The binder covered a largely hydrophobic patch at the N-terminal end of its target, formed by a helix, the loops on either side and a neighbouring strand. The target was methylated-DNA--[protein]-cysteine S-methyltransferase from an Actinomycetes bacterium, possibly a single domain of it. No experiment stands behind the structures or binding outcomes here; all are computed predictions.

Target sequence: MKLEPRFLEKVANRAVKEGIADIVYSEFDTPLGRLLVAQSDKGVCLIVYPGENQHALLGRLSASLSPRIVLARDALAKTQSVINSYLEGRTSSLDIPVDLSLVTSEFGRRVLEKVSLVARGRVTSYGLLAQECGHPGAARAAGTALGRNPVPIVVPCHRVLPSTGIVGGYGGGSWRKQFLLELEGALPKS

Starting design, an 88-residue minibinder: SDREKADEISKKILEILDKDLTEEDYEKLEELLDQLFDMYKKYKKKLKKDKEEDEEDEDIIQFIKALQKKILIIIKKMIKVLERQKKD

This is the structural model for those sequences.
């Protein structure tokens, strides 16, 4: 007989419970595609969209935070439920702790902290965000920091638009940014 | 020694994972994994209780880390086995 996935999950969950693993990750289906989500004891530390290099991003996580990383689906069941309830429109709150330890730039961390204050259904611009971070005129640098957001969806980098209001680039593809803005009522549904 | 036992248990688990499993193999895997986890727990407990013998704490700390590494290696092996099974 073959090894069952549930046996691995049982062992991995025990490793997490006993404090043997520091970071857990899993993949699950969402309206935005099959996401890889990683979580530390401080909160969600990585979300990866389909088509992004999962191996490279997990490698960064291993090098920067902890090499004790484990695949543990059951340990992320609550996080999965909260994310999917939000993306499916069943809830309007996405209140999940976040761990921004992968963000090494002080400016980048400030940008992501400020964008986290933009409420559901609201948007800001790259220029205003840069100004709020103490760097007027640094709209391009703010855009770079947002593009490096390790925790999209929960840290709402999709809520930042050019001053024109046109939905532009997004690390997971512009359709995901438009999906989130429409879900949140910041853009009219097509 | 407990270190030699841990090495033997880990090696046996990895050998079982390299073959087609029987129900008896599943039972053996659970038993061997329980032994590794129980050993980890035992030494974590010992570390907390034996504050007065600080020099032995360094050897205990190293063994705890070795047990963590063995368990994580076994988990990685199980992931590889599951990936291989999808291709079959």
């Amino acid at each position: 007989m073959k090894l069952e996935p549930r046996f691995l999950e049982k062992v991995a969950n025990r490793a997490v419970k006993e404090g043997i693993a520091d970071i857990v990750y899993s993949e699950f289906d969402t309206p935005l595609g099959r996401l890889l989500v990683a979580q530390s004891d401080k909160g969600v530390c990585l979300i990866v969209y389909p088509g992004e290099n999962q191996h490279a991003l997990l490698g960064r996580l291993s090098a920067s935070l902890s090499p004790r990383i484990v695949l543990a689906r059951d340990a992320l069941a609550k996080t999965q439920s909260v994310i999917n309830s939000y993306l499916e429109g069943r809830t309007s709150s996405l209140d999940i702790p976040v761990d921004l330890s992968l963000v090494t730039s002080e400016f980048g961390r400030r940008v992501l902290e400020k964008v986290s204050l933009v409420a559901r259904g609201r948007v800001t611009s790259y220029g205003l965000l840069a100004q709020e971070c103490g760097h007027p005129g640094a709209a391009r640098a703010a855009g770079t920091a947002l593009g490096r957001n390790p925790v999209p969806i929960v840290v709402p980098c999709h809520r930042v638009l050019p001053s024109t209001g046109i939905v532009g680039g997004y690390g997971g593809g512009s359709w995901r940014k438009q999906f989130l803005l429409e879900l949140e009522g910041a853009l009219p549904k097509s | 020694s407990d270190r030699e036992k841990a090495d033997e248990i880990s090696k046996k688990i990895l050998e079982i994972l390299d073959k087609d499993l029987t129900e008896e193999d599943y039972e053996k895997l659970e038993e061997l994994l329980d032994q590794l986890f129980d050993m980890y727990k035992k030494y974590k407990k010992k570390l907390k209780k034996d504050k007065e013998e600080d020099e032995e704490d360094e050897d205990i700390i190293q063994f705890i880390k070795a047990l963590q590494k063995k368990i994580l290696i076994i988990i990685k092996k199980m992931i590889k086995v599951l990936e291989r099974q999808k291709k079959d």

The binder's second and third helices lay against target Leu3, Phe7, Leu8, Val11 and Ile20, with salt bridges to target Lys10, Arg14 and Glu18. Mutations below always refer to the binder.

## Step 1: a loop leucine

The binder bearing p.Leu21Val was predicted to stick to the target about as well as the running best, then the starting design. Leucine had rested against target Met1 and Leu3. The shorter valine lost that packing but kept the backbone hydrogen bond to Met1, suggesting that the side chain's reach mattered little.

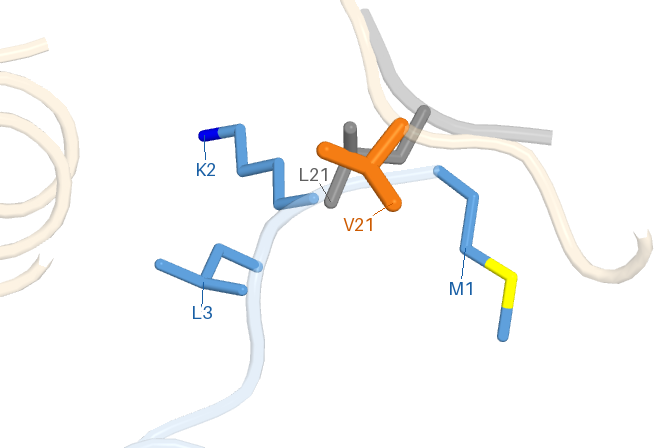
p.Leu21Val beside target Met1, Lys2 and Leu3, with the old side chain gray, the new one orange and target residues blue. Here and below, any dashes link polar atoms that lie close in one sampled model; the description keeps to bonds found in a majority of the models.

## Step 2: a tyrosine in the second helix

For p.Tyr26Arg, the computed call was that binding stayed flat. Tyrosine had covered target Met1, Leu3 and Phe7 and hydrogen-bonded to the backbone of Lys2 and Glu4. Arginine only grazed Met1, and binder Lys41 lost its salt bridge to target Glu18. The contacts do not explain why this cost so little.

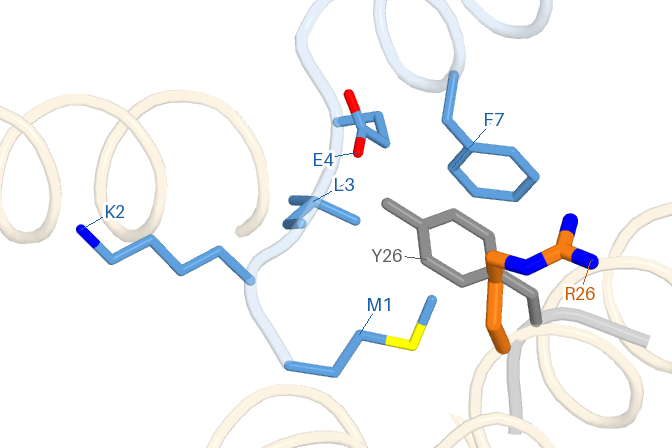
p.Tyr26Arg with target Met1, Lys2, Leu3, Glu4 and Phe7.

## Step 3: a charge reversal

The p.Asp34Arg variant was compared with the running best, and its predicted binding was judged about equivalent. Aspartate had formed a salt bridge with target Arg14, which arginine hardly reached. Binder Asp38 also paired with Arg14, perhaps making Asp34 dispensable.

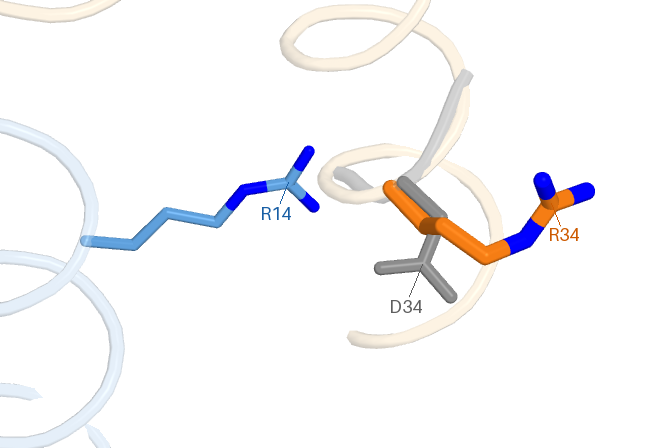
p.Asp34Arg beside target Arg14.

## Step 4: a ring in the third helix

If p.Val81Tyr were made, binding would be expected to remain much the same. Tyrosine met target Leu3, as valine had, so the added bulk found no new partner. Meanwhile, binder Leu17 lost touch with Leu3, and binder Tyr26 lost its hydrogen bond to target Lys2.

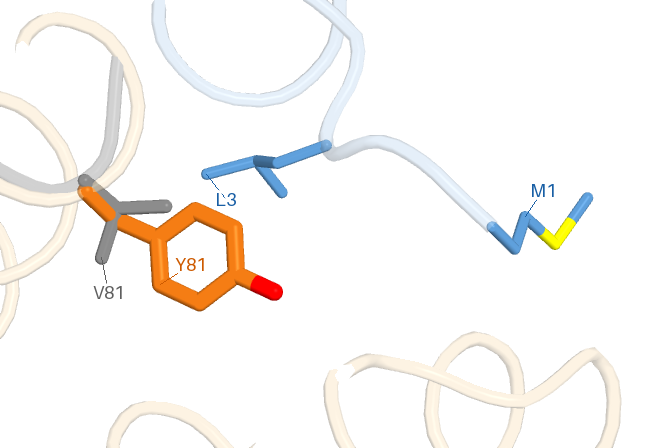
p.Val81Tyr near target Met1 and Leu3.

## Step 5: positions 21 and 68

Together, p.Leu21Val and p.Gln68Ile left the binder's predicted hold far looser than that of the running best. The binder shifted, and Val21 touched target Leu3 but lacked the backbone bond to Met1. Ile68 met target Ile20, as glutamine had, but binder Ile71 and Leu72 came away from it. Binder Lys69 also approached the like charge of target Arg68. Since Val21 alone had been tolerated, Ile68 or the combination probably caused the loss.

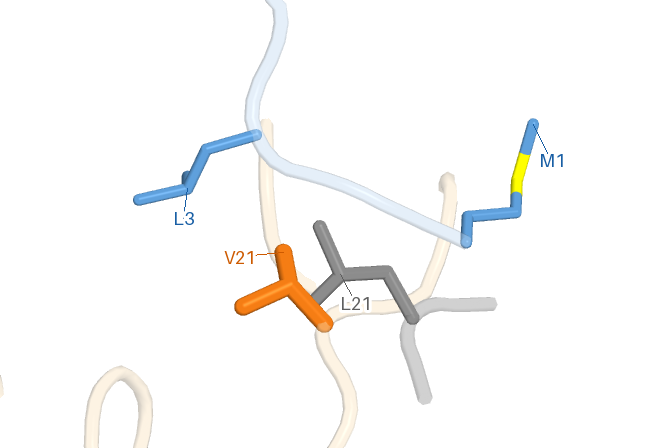
p.Leu21Val near target Met1 and Leu3, with the old binder superimposed on the new pose.

## Step 6: positions 37 and 38

The binder bearing p.Phe37Glu and p.Asp38Tyr was predicted to stick less well than the running best. Phenylalanine had nestled among target Val11, Arg14, Ala15 and Ile20, whereas glutamate offered only a salt bridge to Arg14. Tyr38 gave up aspartate's bridge to Arg14 and found no lasting partner. The binder moved, and its Leu21 left target Met1. Losing the hydrophobic ring was a plausible cause, although neither mutation was tested alone.

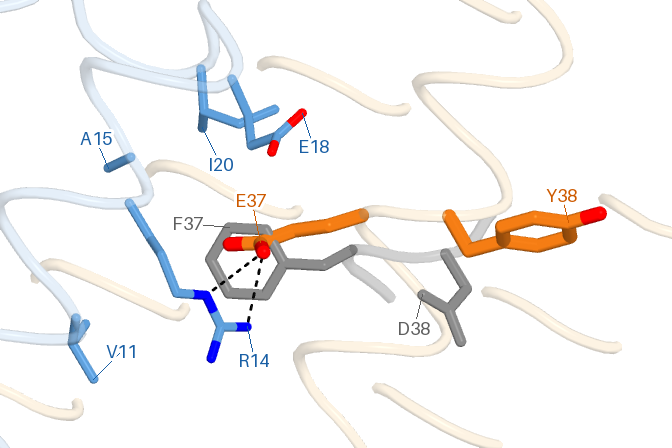
p.Phe37Glu and p.Asp38Tyr with target Val11, Arg14, Ala15, Glu18 and Ile20.

## Step 7: positions 21 and 30

The computed call for p.Leu21Ile with p.Glu30Ser was roughly flat binding. Isoleucine kept the backbone bond to target Met1 and the packing against Leu3. Serine lost glutamate's salt bridge to target Lys10 and only brushed Phe7, so that bridge also appeared dispensable.

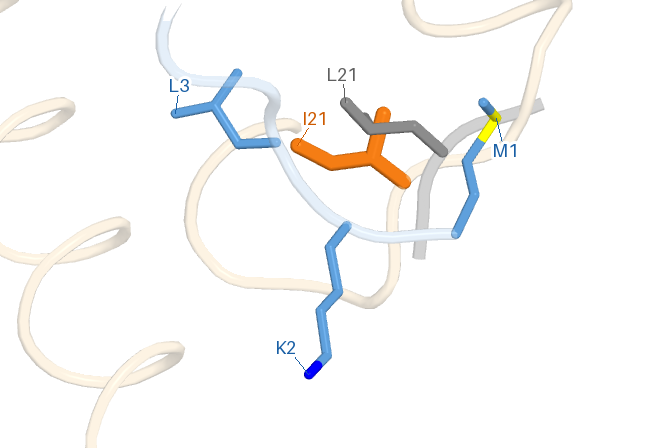
p.Leu21Ile beside target Met1, Lys2 and Leu3.

## Step 8: positions 53, 56, 78 and 85

A variant carrying p.Glu53Lys, p.Glu56Ala, p.Met78Leu and p.Gln85Asp was judged about equivalent to the running best in predicted binding. Positions 53 and 56 had no persistent target contact before or after. Leucine, hydrophobic like methionine, filled the same site among target Leu3, Phe7, Leu8 and Val11. Asp85 packed less than glutamine but kept its hydrogen bond to the Leu3 backbone. None of these mutations, or any earlier one, was kept.

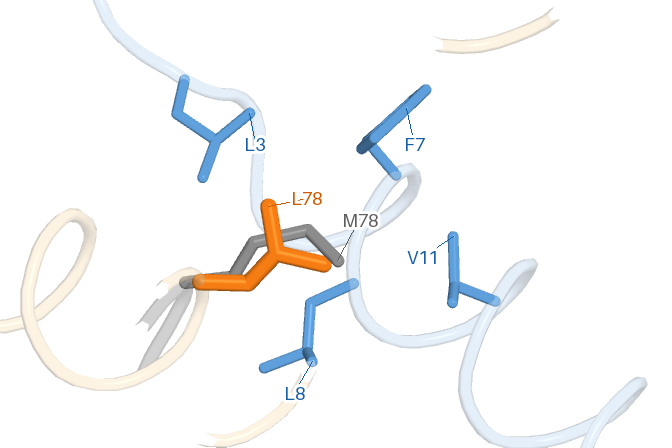
p.Met78Leu among target Leu3, Phe7, Leu8 and Val11.

## Step 9: positions 20 and 85

If p.Asp20Pro and p.Gln85Tyr were made, binding would be expected to improve. Proline, like aspartate, only skimmed target Met1. Tyrosine reproduced glutamine's contacts with target Lys2 and Leu3, including the hydrogen bond, while binder Lys41 lost its bridge to target Glu18. Proline may have stiffened the loop, or the ring may have offered more surface, but the contacts do not settle it. Both mutations entered the running best.

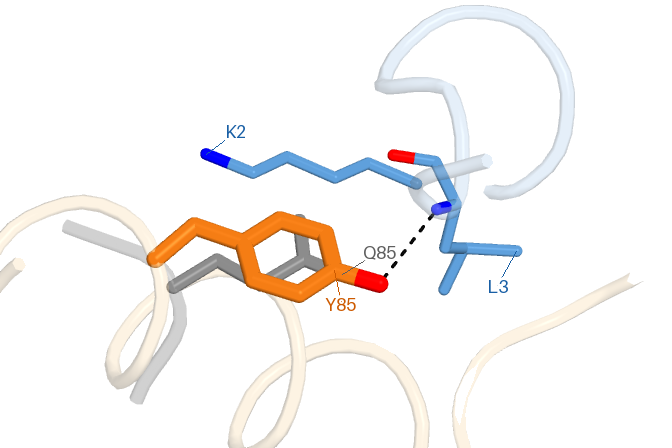
p.Gln85Tyr beside target Lys2 and Leu3.

## Step 10: the hydroxyl at position 40

The mutation p.Tyr40Phe left the predicted hold tighter than that of the running best. Tyrosine had leaned on target Ile20. Phenylalanine also reached Gly19, and binder Gln68 gained hydrogen bonds to the backbone of both target residues. Removing the polar hydroxyl probably let the ring settle more closely against this loop. Phe40 was carried forward.

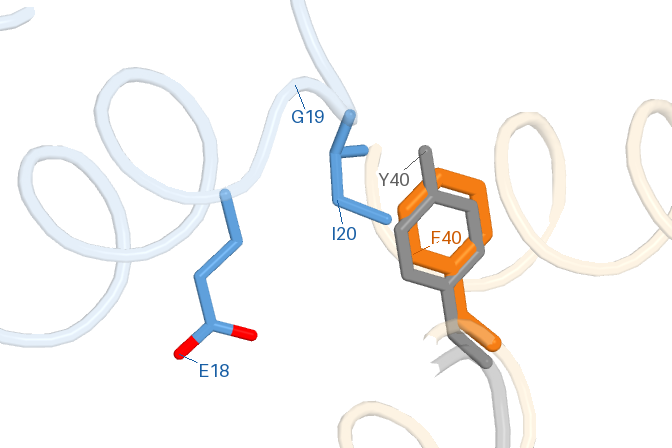
p.Tyr40Phe with target Glu18, Gly19 and Ile20.

## Step 11: a hydroxyl at position 37

The binder bearing p.Phe37Tyr was predicted to stick less well than the running best. The ring left target Val11 and Ala15 and lay against Arg14, Glu18 and Ile20. The whole binder shifted, breaking the backbone bond between its Leu21 and target Met1, and a restored bridge from binder Lys41 to target Glu18 did not compensate. Like the glutamate result in step 6, this suggested that the site disfavoured polar groups.

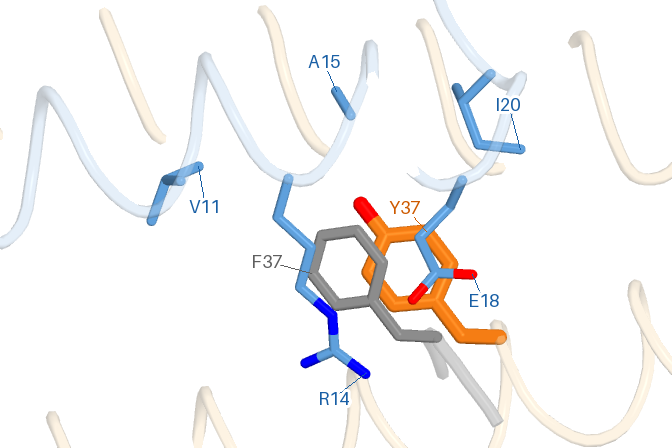
p.Phe37Tyr with target Val11, Arg14, Ala15, Glu18 and Ile20.

## Step 12: a loop threonine

For p.Thr22Gln, the computed call was essentially flat binding. Threonine and glutamine each made only glancing contact with target Met1, so this polar exchange probably had little to act on. It was not kept.

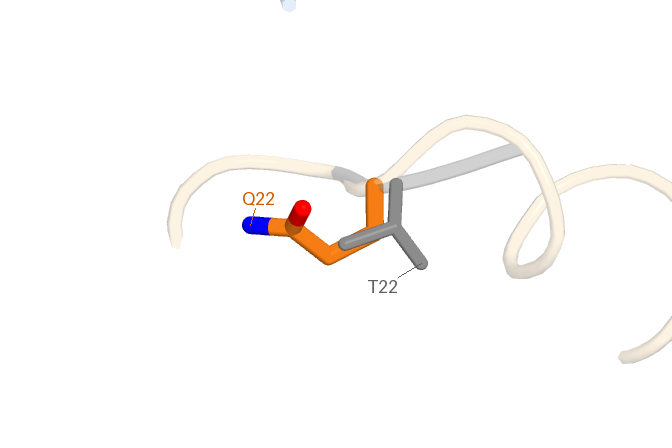
p.Thr22Gln, with no target residue near enough to be drawn.

## Step 13: positions 21, 30, 38 and 71

The variant with p.Leu21Met, p.Glu30Arg, p.Asp38Val and p.Ile71Leu was judged worse than the running best in predicted binding. Met21 touched target Met1 but lost the backbone bond and the contact with Leu3. Arg30 paired with target Glu4 in place of Lys10, Val38 gave up the bridge to target Arg14, and Leu71 stayed against target Ile20. Binder Leu29 and Leu33 also left target Phe7, and binder Phe37 left Val11. This thinner hydrophobic packing may explain the loss, but no single mutation could be blamed.

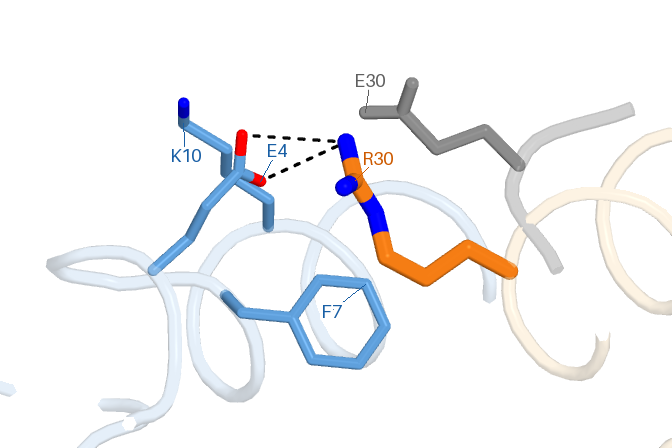
p.Glu30Arg with target Glu4, Phe7 and Lys10.

## Step 14: positions 22 and 85

If p.Thr22Gln and p.Tyr85Asp were made, binding would be expected to change little. Gln22 again only grazed target Met1. Aspartate lost tyrosine's packing against target Leu3, but kept the hydrogen bond to its backbone and added one to Lys2. A ring at position 85 therefore seemed unnecessary, although the running best retained it.

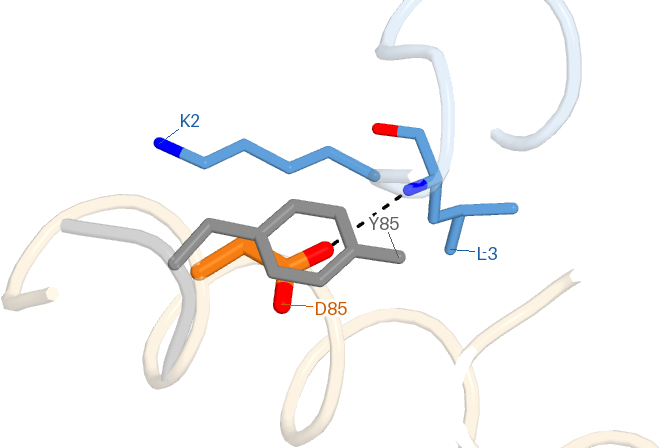
p.Tyr85Asp beside target Lys2 and Leu3.

## Step 15: positions 26, 48, 68 and 82

Together, p.Tyr26Met, p.Lys48Asp, p.Gln68Ile and p.Leu82Val left the predicted hold tighter than that of the running best. Methionine still covered target Met1, Leu3 and Phe7, without tyrosine's hydrogen bond to Glu4. Position 48 remained without a stable partner, and Val82 kept leucine's contacts with target Leu3, Pro5 and Leu8. Ile68 lost glutamine's hydrogen bonds but stayed against target Ile20 and Arg68.

Nonpolar side chains may have suited these surfaces, but no mutation could be credited alone. Ile68 had also featured in the large loss at step 5, so its effect probably depended on the accompanying residues. All four mutations were kept.

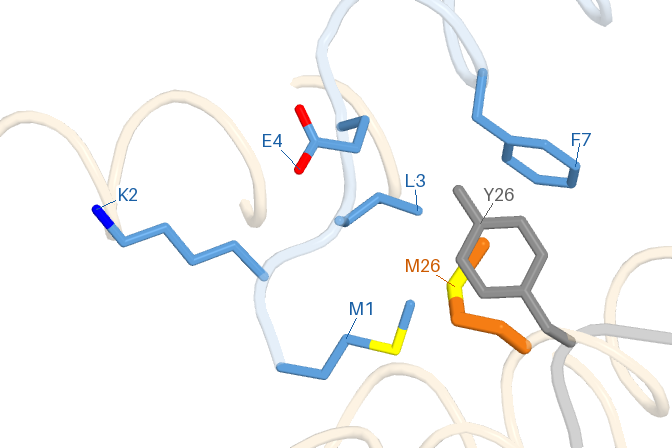
p.Tyr26Met with target Met1, Lys2, Leu3, Glu4 and Phe7.

## The final design

The best design overall combined the mutations of steps 9, 10 and 15. It had a confidently modelled interface and was predicted to bind far better than the start.

Final sequence: SDREKADEISKKILEILDKPLTEEDMEKLEELLDQLFDMFKKYKKKLDKDKEEDEEDEDIIQFIKALIKKILIIIKKMIKVVERYKKD

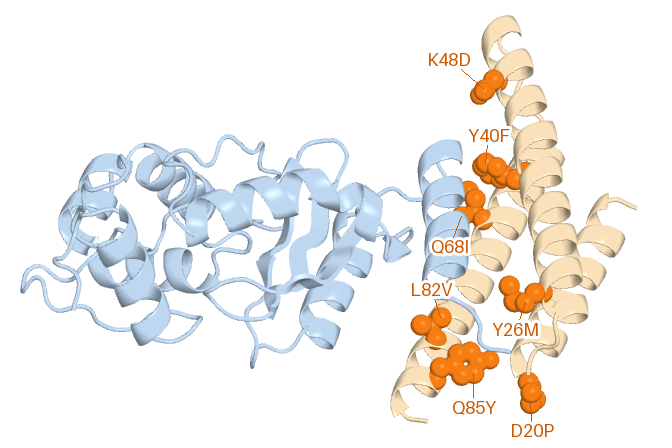
The final complex, with the target pale blue, the binder pale orange and side chains that differ from the start as orange spheres.

## What this target wants from a binder

The predictions favoured broad hydrophobic coverage. Binder positions 21, 26, 29, 33, 75, 78, 79, 81 and 82 supplied it over target Leu3, Phe7, Leu8 and Val11, while positions 68, 71 and 72 gathered around target Ile20. The clearest preferences were for phenylalanine over tyrosine at position 37, beside target Val11 and Ala15, and at position 40, beside target Ile20.

Positions 21, 26, 81 and 85 tolerated varied side chains, and position 78 took methionine or leucine. Acidic residues at 30, 34 and 38 complemented target Lys10 and Arg14, although the bridges from 30 and 34 could each be spared.

The predictions argued against polar groups at position 37 and against changes that displaced the binder from its hydrophobic contacts. Every weaker variant also lost the backbone hydrogen bond from binder position 21 to target Met1, making it a feature worth preserving, though it may have been a sign of good seating rather than its cause.